Researcher: How does a small helical binder grip a site where aromatic and aliphatic side chains sit among acidic residues and exposed backbone? The target is a Phage-Barnase-EndoU-ColicinE5/D-RelE like nuclease 2 domain-containing protein.

Target sequence: MNLPSFLPPFLNLDGDWCEVLDNLYKVFRRDFIERPLFYRACRVFCDSRKVDSDKEEAFWHLITKEQGGERLVDYGRAKRLPWIRPIIENSDRPEIKEWEYLEKGKKVRVYLWVEDHDYVVVLERKGNRCFLVTAYYVEGESTRRRLRRKYEKRL

The starting minibinder, 68 residues long: MSKEIRRAIRKVKQAVRDNKLSEKAIEALLKVIQRARRRAGNDPVAIRLVNAAYRLVIRKLREAEERQ

Predicted complex (target, then binder):
């Protein structure tokens, strides 16, 4: 795989389950809690409410998918967790399709799409701050078409 | 160790014998393992068996990624 220079390799998910979860949480803490994160000049924050296992809602959101009301760790999301901060920090790079989109309710969302690697980070403008809404691996052509349509209708 | 955990581990072991599992099928096995891990609680025998099953599934997933 020919990754852009700013993307790290996938996180190694080998080992015992407890070790894997601990390593995921160390990355989350390092990238979103312990160090300030900026999208351009805008401070980025996430949902830091402590929930399951005394870990943040954003942590679980970034590594899981819901299925039938159950949150389960998703390998594709989990192994790419270390990509999110570099994508936000390198948003001006040509490998990143960057745009703003007006959602319902006058919410302005920022999309950062590494199209060649099917990964997208979504922020929401909140005055002088940006909220990390989600990040996910793009699965399937229908999702790609929806993202392209939003790009075509960008602000 | 509960019968649900034994079933989950058996299902995983049987499934990983298929040399042509898709990535999506392998990821579904990871979900089975996660449920089994929750049920294992602090049972050290169950935890060891679940961890062994997890290693099998991760190996298959890395193999499938190398084919892509």
């Amino acid at each position: 795989m020919n990754l852009p220079s700013f993307l790290p390799p996938f996180l190694n998910l080998d080992g015992d389950w407890c070790e894997v979860l601990d390593n995921l949480y160390k990355v989350f803490r390092r990238d979103f809690i312990e160090r300030p994160l900026f999208y351009r000049a805008c401070r980025v924050f996430c949902d830091s409410r402590k929930v399951d296992s005394d870990k943040e809602e954003a942590f679980w959101h970034l590594i899981t998918k819901e299925q039938g009301g159950e949150r389960l760790v998703d390998y594709g999301r989990a192994k790419r967790l270390p990509w999110i901060r570099p994508i936000i920090e390198n948003s001006d790079r040509p490998e990143i399709k960057e745009w703003e989109y007006l959602e319902k309710g006058k919410k302005v969302r920022v999309y950062l799409w590494v199209e060649d690697h099917d990964y997208v980070v979504v922020l929401e403008r909140k005055g002088n701050r940006c909220f990390l809404v989600t990040a996910y691996y793009v699965e399937g052509e229908s999702t790609r078409r929806r993202l392209r349509r939003k790009y075509e209708k960008r602000l | 160790m509960s019968k649900e955990i034994r079933r989950a581990i058996r299902k995983v072991k049987q499934a990983v014998r298929d040399n042509k599992l898709s990535e999506k099928a392998i990821e579904a096995l990871l979900k089975v393992i996660q449920r089994a891990r929750r049920r294992a609680g602090n049972d050290p025998v169950a935890i060891r068996l679940v961890n062994a099953a997890y290693r099998l599934v991760i190996r298959k997933l890395r193999e499938a990624e190398e084919r892509q």

Modeller: Read every binding effect here as a forecast from computed structures, with nothing measured. Binder helix 2 lies against target W17, Y75 and the strand from Q67 to V73. Helix 3 meets the target's loop around D14 and D16, along with W17, V20, Y75 and K79. Each trial is compared with the reference, the best design so far.

Researcher: What does K31M+Q34I+Y54I do?

Modeller: Predicted affinity falls sharply, and no reliable binding arrangement emerges. In the reference, binder K31 hydrogen-bonds to target Q67, while Q34 and Y54 rest against target W17 and bond to the backbone of V73 and L13, respectively. The nonpolar replacements cannot make those bonds, though the blame can't be divided.

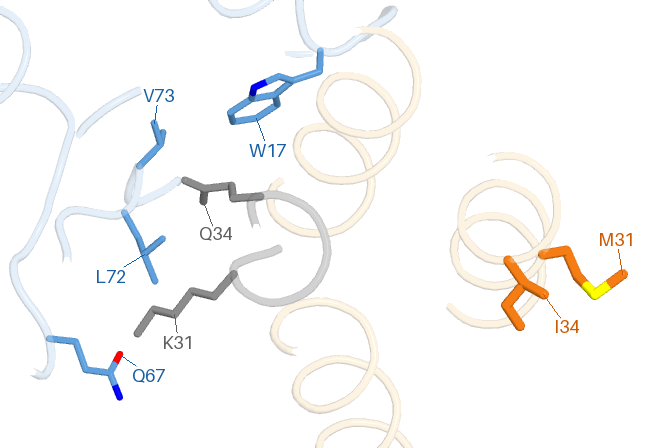
Q34I and K31M overlaid on the earlier design's pose near target W17, Q67, L72 and V73, with old side chains gray, new ones orange and target residues blue. Dashes in these pictures mark polar contacts in a single prediction; the description keeps to bonds found in a majority of the models.

Researcher: And R62Q, in helix 3?

Modeller: It comes out far ahead in the prediction and becomes the reference. Position 62 trades a salt bridge with target D14 for a hydrogen bond to target N12. Binder I58 now also nestles against target L13 and D14, and binder R59 against D14. The shorter, neutral side chain may let the helix settle closer to this loop.

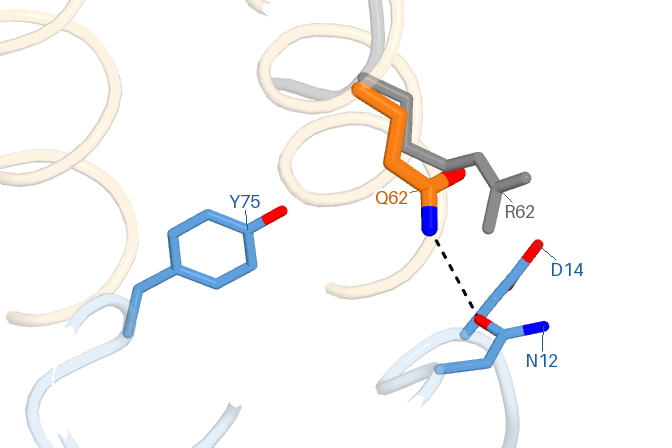
R62Q beside target N12, D14 and Y75.

Researcher: How does Q34W+Y54V+R59N fare?

Modeller: It is expected to be a much weaker binder, and the complex is too uncertain to interpret. Valine lacks the ring and hydroxyl that Y54 offers the target, N59 cannot keep the salt bridge to target D14, and W34 adds bulk. Any of these could matter.

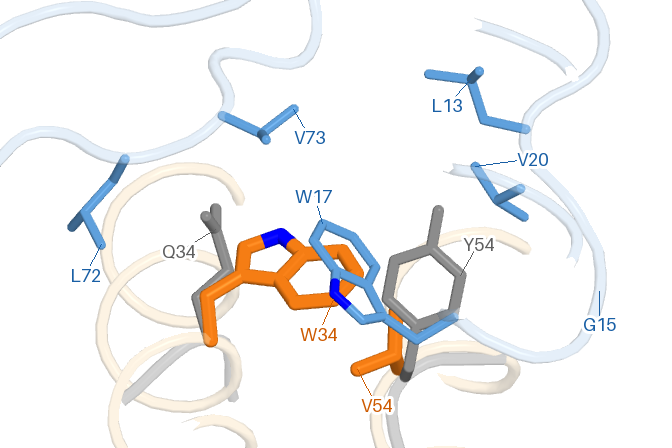
Q34W and Y54V overlaid on the earlier design's pose near target L13, W17, V20 and V73.

Researcher: What about R55W+R59K+L61D?

Modeller: This falls far behind in the prediction, with no trustworthy placement. W55 removes the charge that pairs with target D16, and D61 puts a carboxylate where leucine touches target Y75. Both are plausible costs, while K59 at least stays positive.

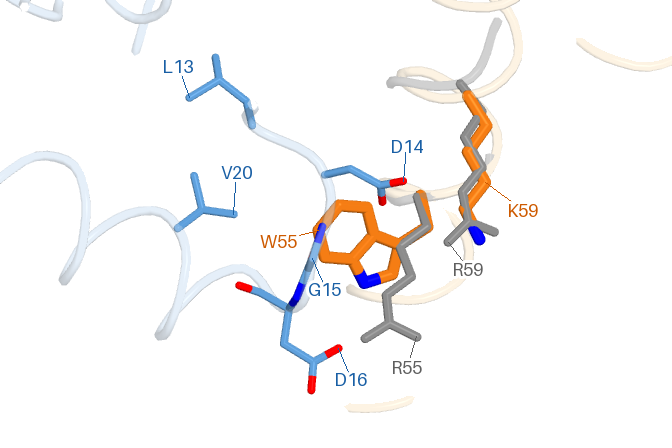
R55W and R59K overlaid on the earlier design's pose near target D14, G15 and D16.

Researcher: What happens with I58R alone?

Modeller: Predicted affinity drops steeply, and the binder has no dependable position. I58 fits among target L13, D14 and Y75. Despite the nearby acid, a long, charged side chain probably cannot replace that compact hydrophobic filling.

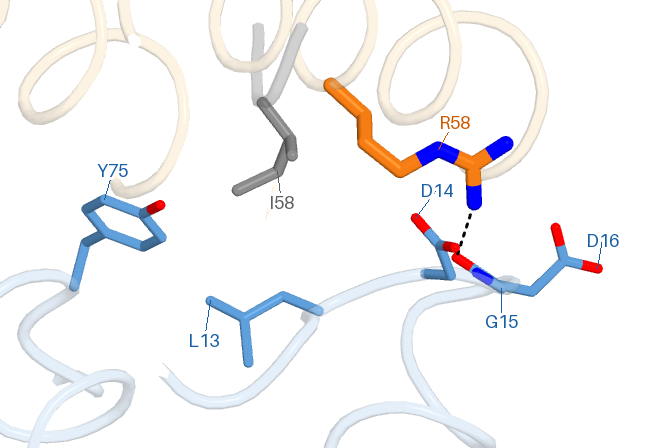
I58R with target L13, D14, D16 and Y75.

Researcher: And E65D?

Modeller: Predicted affinity rises greatly, so this mutation joins the reference. D65 keeps the hydrogen bond to target Y75 and the salt bridge to K79, and now touches F10. Binder Q62 also gains a bond to the backbone of target L13 and contact with Y75. Losing a methylene seems to allow a snugger fit with the same charge.

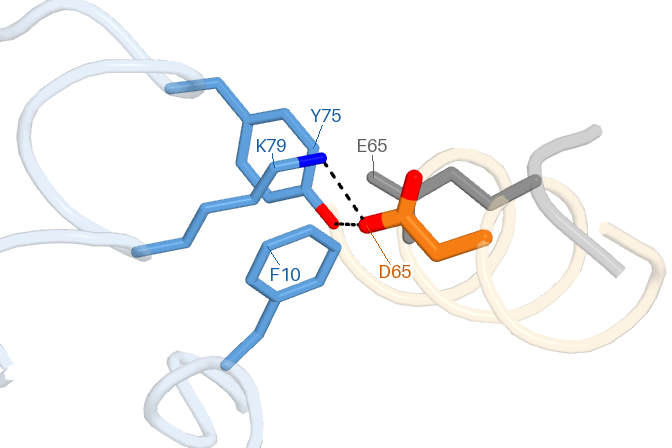
E65D beside target F10, Y75 and K79.

Researcher: Where does L30W+R35E+R37M land?

Modeller: Far behind in the prediction. R35E turns a salt bridge with target E70 into a pairing of like charges, a likely penalty. W30 meets target V73 instead of Y75, while M37 stays on W17. Binder K31 also loses its bond to target Q67, and Q34 its contact with W17.

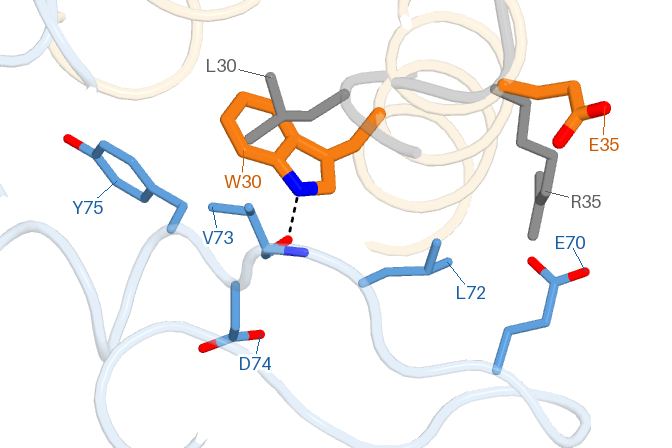
L30W and R35E with target E70, V73 and Y75.

Researcher: What of R55S+I58L+Q62K?

Modeller: The expected result is a far weaker binder. S55 gives up the salt bridge to target D16, and L58 touches V20 and Y75 instead of the loop. K62 pairs with target D14, as arginine does at the start, but loses the bonds to N12 and L13. That salt bridge apparently cannot offset the combined losses.

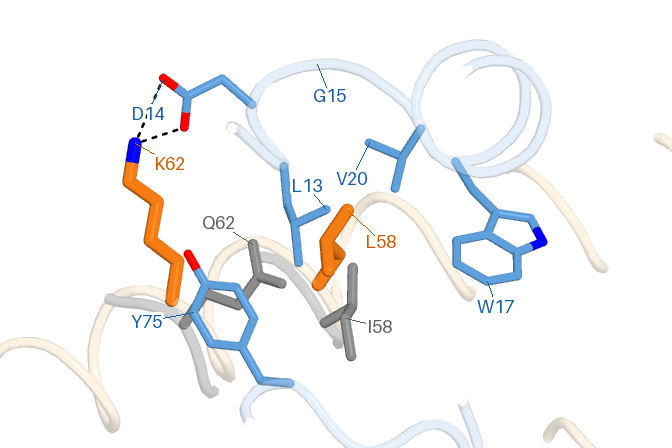
I58L and Q62K near target L13, D14, V20 and Y75, with the old binder overlaid on the new pose.

Researcher: How about K31R+A36L+R37F, all in helix 2?

Modeller: This is expected to be a stronger binder, and all three mutations carry forward. R31 keeps the bond to target Q67 and contact with L72, and now lies against Q67 too. F37 replaces arginine on target W17, possibly a better match of ring against ring. Position 36 makes no lasting target contact before or after. None can be credited individually.

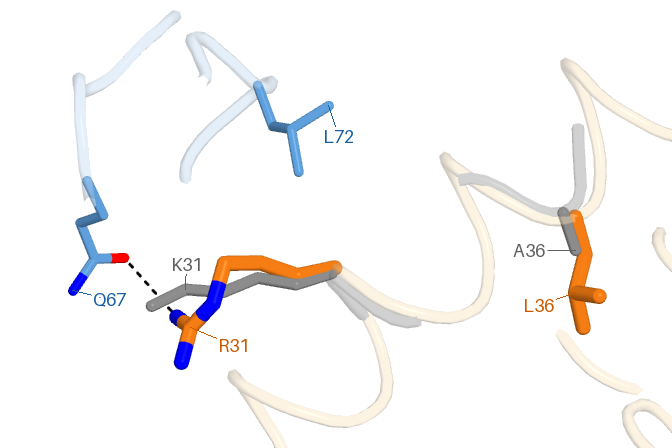
K31R and A36L with target Q67 and L72.

Researcher: And S22D?

Modeller: Predicted affinity is essentially unchanged, so the reference stays. Neither residue at this binder loop position engages the target consistently.

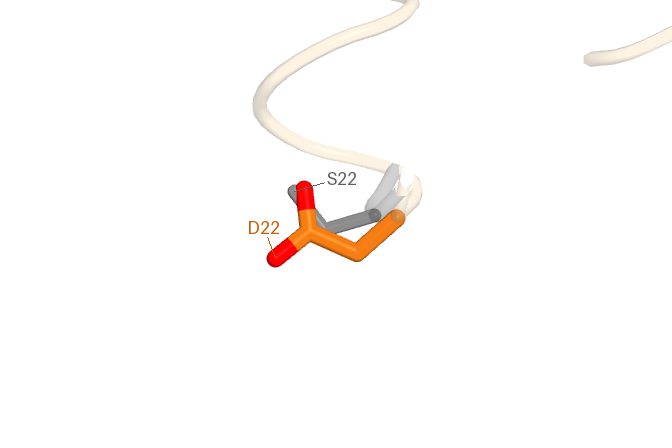
S22D, with no target residue near enough to draw.

Researcher: What does F37M+R59E+L61V give?

Modeller: A large fall in predicted affinity. M37 and V61 still touch target W17 and Y75, respectively, but E59 abandons target D14, as a charge reversal might. Binder I58 also loses D14, and Q62 loses target L13 and Y75, suggesting that helix 3 loosens.

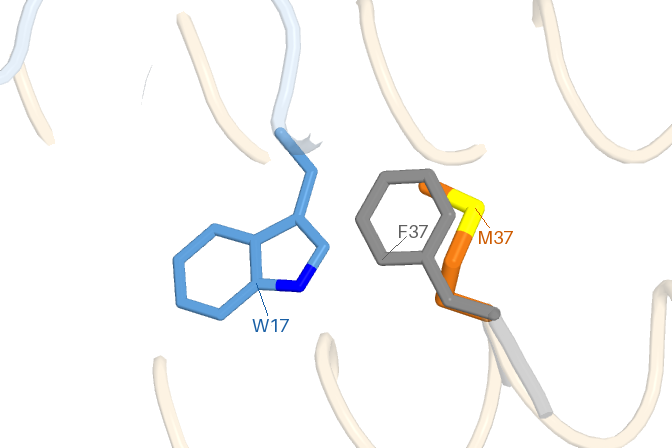
F37M beside target W17.

Researcher: What about L30N?

Modeller: It comes out about level in the prediction and isn't kept. Leucine rests on target Y75, whereas asparagine only grazes V73 and Y75. Binder Q34 loses its backbone bond and Y54 its contact with target V20, while R55 gains a salt bridge to target D14. Packing at position 30 appears dispensable.

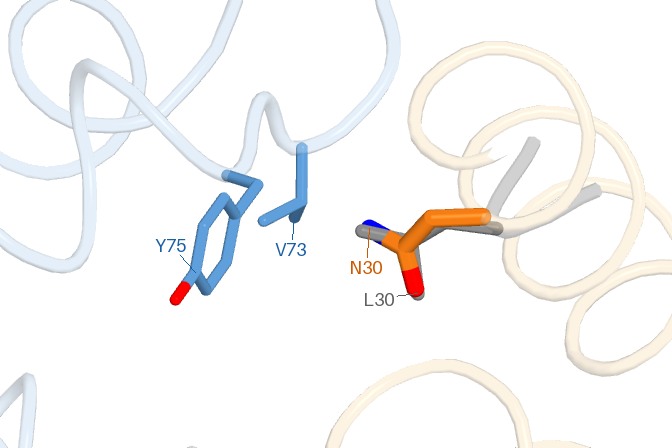
L30N near target V73 and Y75.

Researcher: And R55H+L61M+D65E?

Modeller: The prediction puts it far behind. H55 hydrogen-bonds to target G15 and D16 but lacks the salt bridge, and binder R59 loses target D14. M61 and E65 keep their predecessors' partners. Weaker charge pairing may contribute, as may restoring the longer acid at 65.

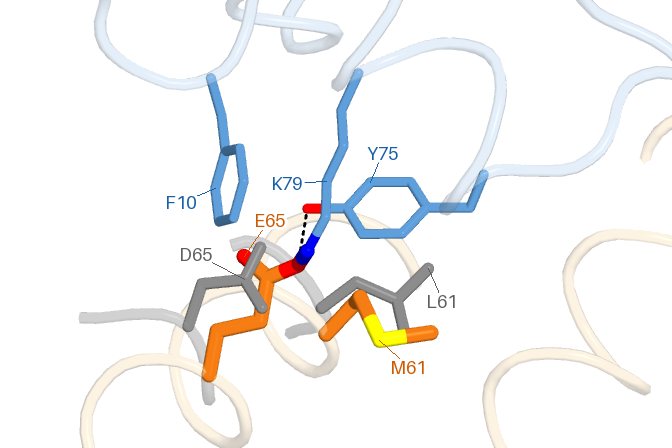
D65E and L61M with target F10, Y75 and K79.

Researcher: How does K24I+L61I+Q62M compare?

Modeller: It is expected to bind much more weakly. Position 24 stays clear of the target, and I61 still meets target Y75. M62 touches target D14 but cannot make glutamine's bonds to N12 and L13, a plausible cause. Binder Q34, Y54 and D65 also lose target W17, V20 and F10, respectively.

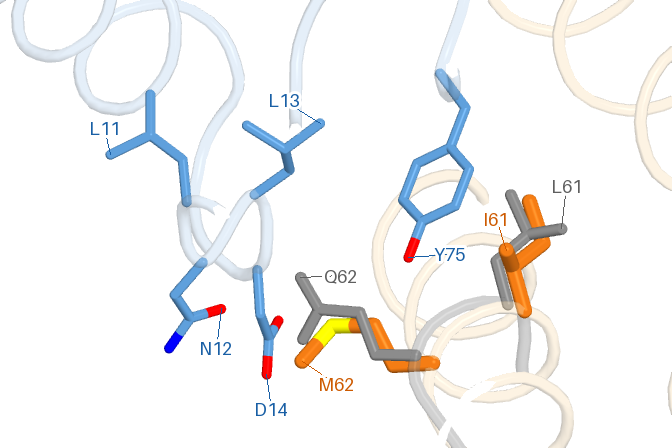
Q62M and L61I near target N12, L13, D14 and Y75.

Researcher: What about Q34F?

Modeller: Predicted affinity holds roughly steady, and the reference keeps Q34. Phenylalanine retains target W17 and V73 but loses L72 and the bond to V73's backbone. Binder R35 picks up L72, and Y54 loses target V20. The ring's packing may compensate for the missing bond.

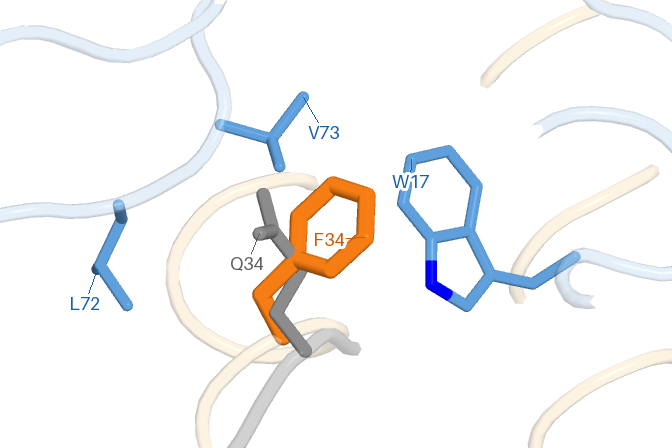
Q34F among target W17, L72 and V73.

Researcher: And E27G+Q34A+R55S?

Modeller: Predicted affinity falls a long way, leaving no credible arrangement. G27 removes an acid near target D74, but glycine tends to destabilize helices. A34 offers little to target W17 or V73, and S55 cannot form the salt bridge to D16.

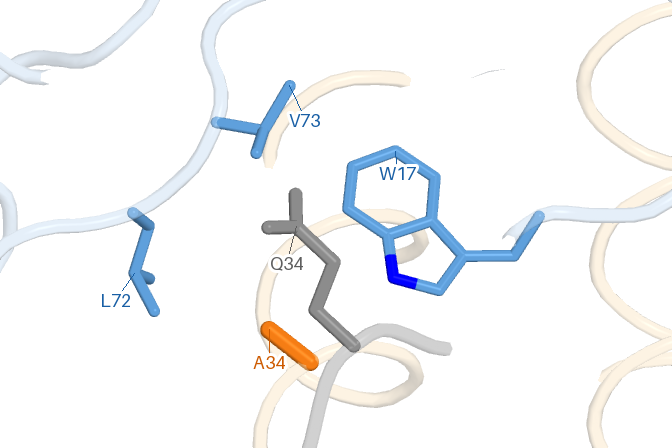
Q34A with target W17, L72 and V73.

Researcher: Which design is best overall?

Modeller: The one carrying K31R+A36L+R37F+R62Q+E65D, which is expected to be a far stronger binder than the start and has a confidently modelled interface: MSKEIRRAIRKVKQAVRDNKLSEKAIEALLRVIQRLFRRAGNDPVAIRLVNAAYRLVIRKLQEADERQ

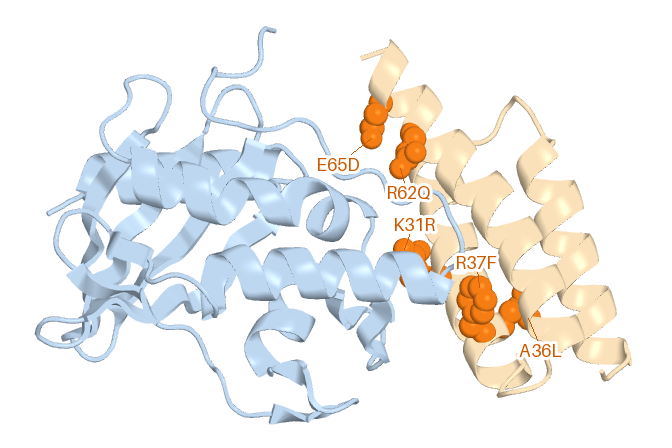
The final complex, with the target pale blue, the binder pale orange and side chains that differ from the start as orange spheres.

Researcher: So what does this target want from a binder?

Modeller: The clearest evidence is on helix 3. The predictions favor compact, hydrophobic I58 between target L13 and Y75, neutral Q62 bonding to target N12 and L13, and a short acid, D65, by target Y75 and K79. They disfavor arginine at 58 or 62 and glutamate at 65.

With less certainty, since those mutations come in groups, they favor Y54 and F37 against target W17, L61 on Y75, and R31 at Q67. Binder R35, R55 and R59 suit target E70, D16 and D14, and R38, never varied, also pairs with E70. Position 34 accepts glutamine or phenylalanine, while 22 and 30 each tolerate a polar substitution. The predictions argue against putting acids opposite the target's acids, or trading Y54 for a small aliphatic side chain.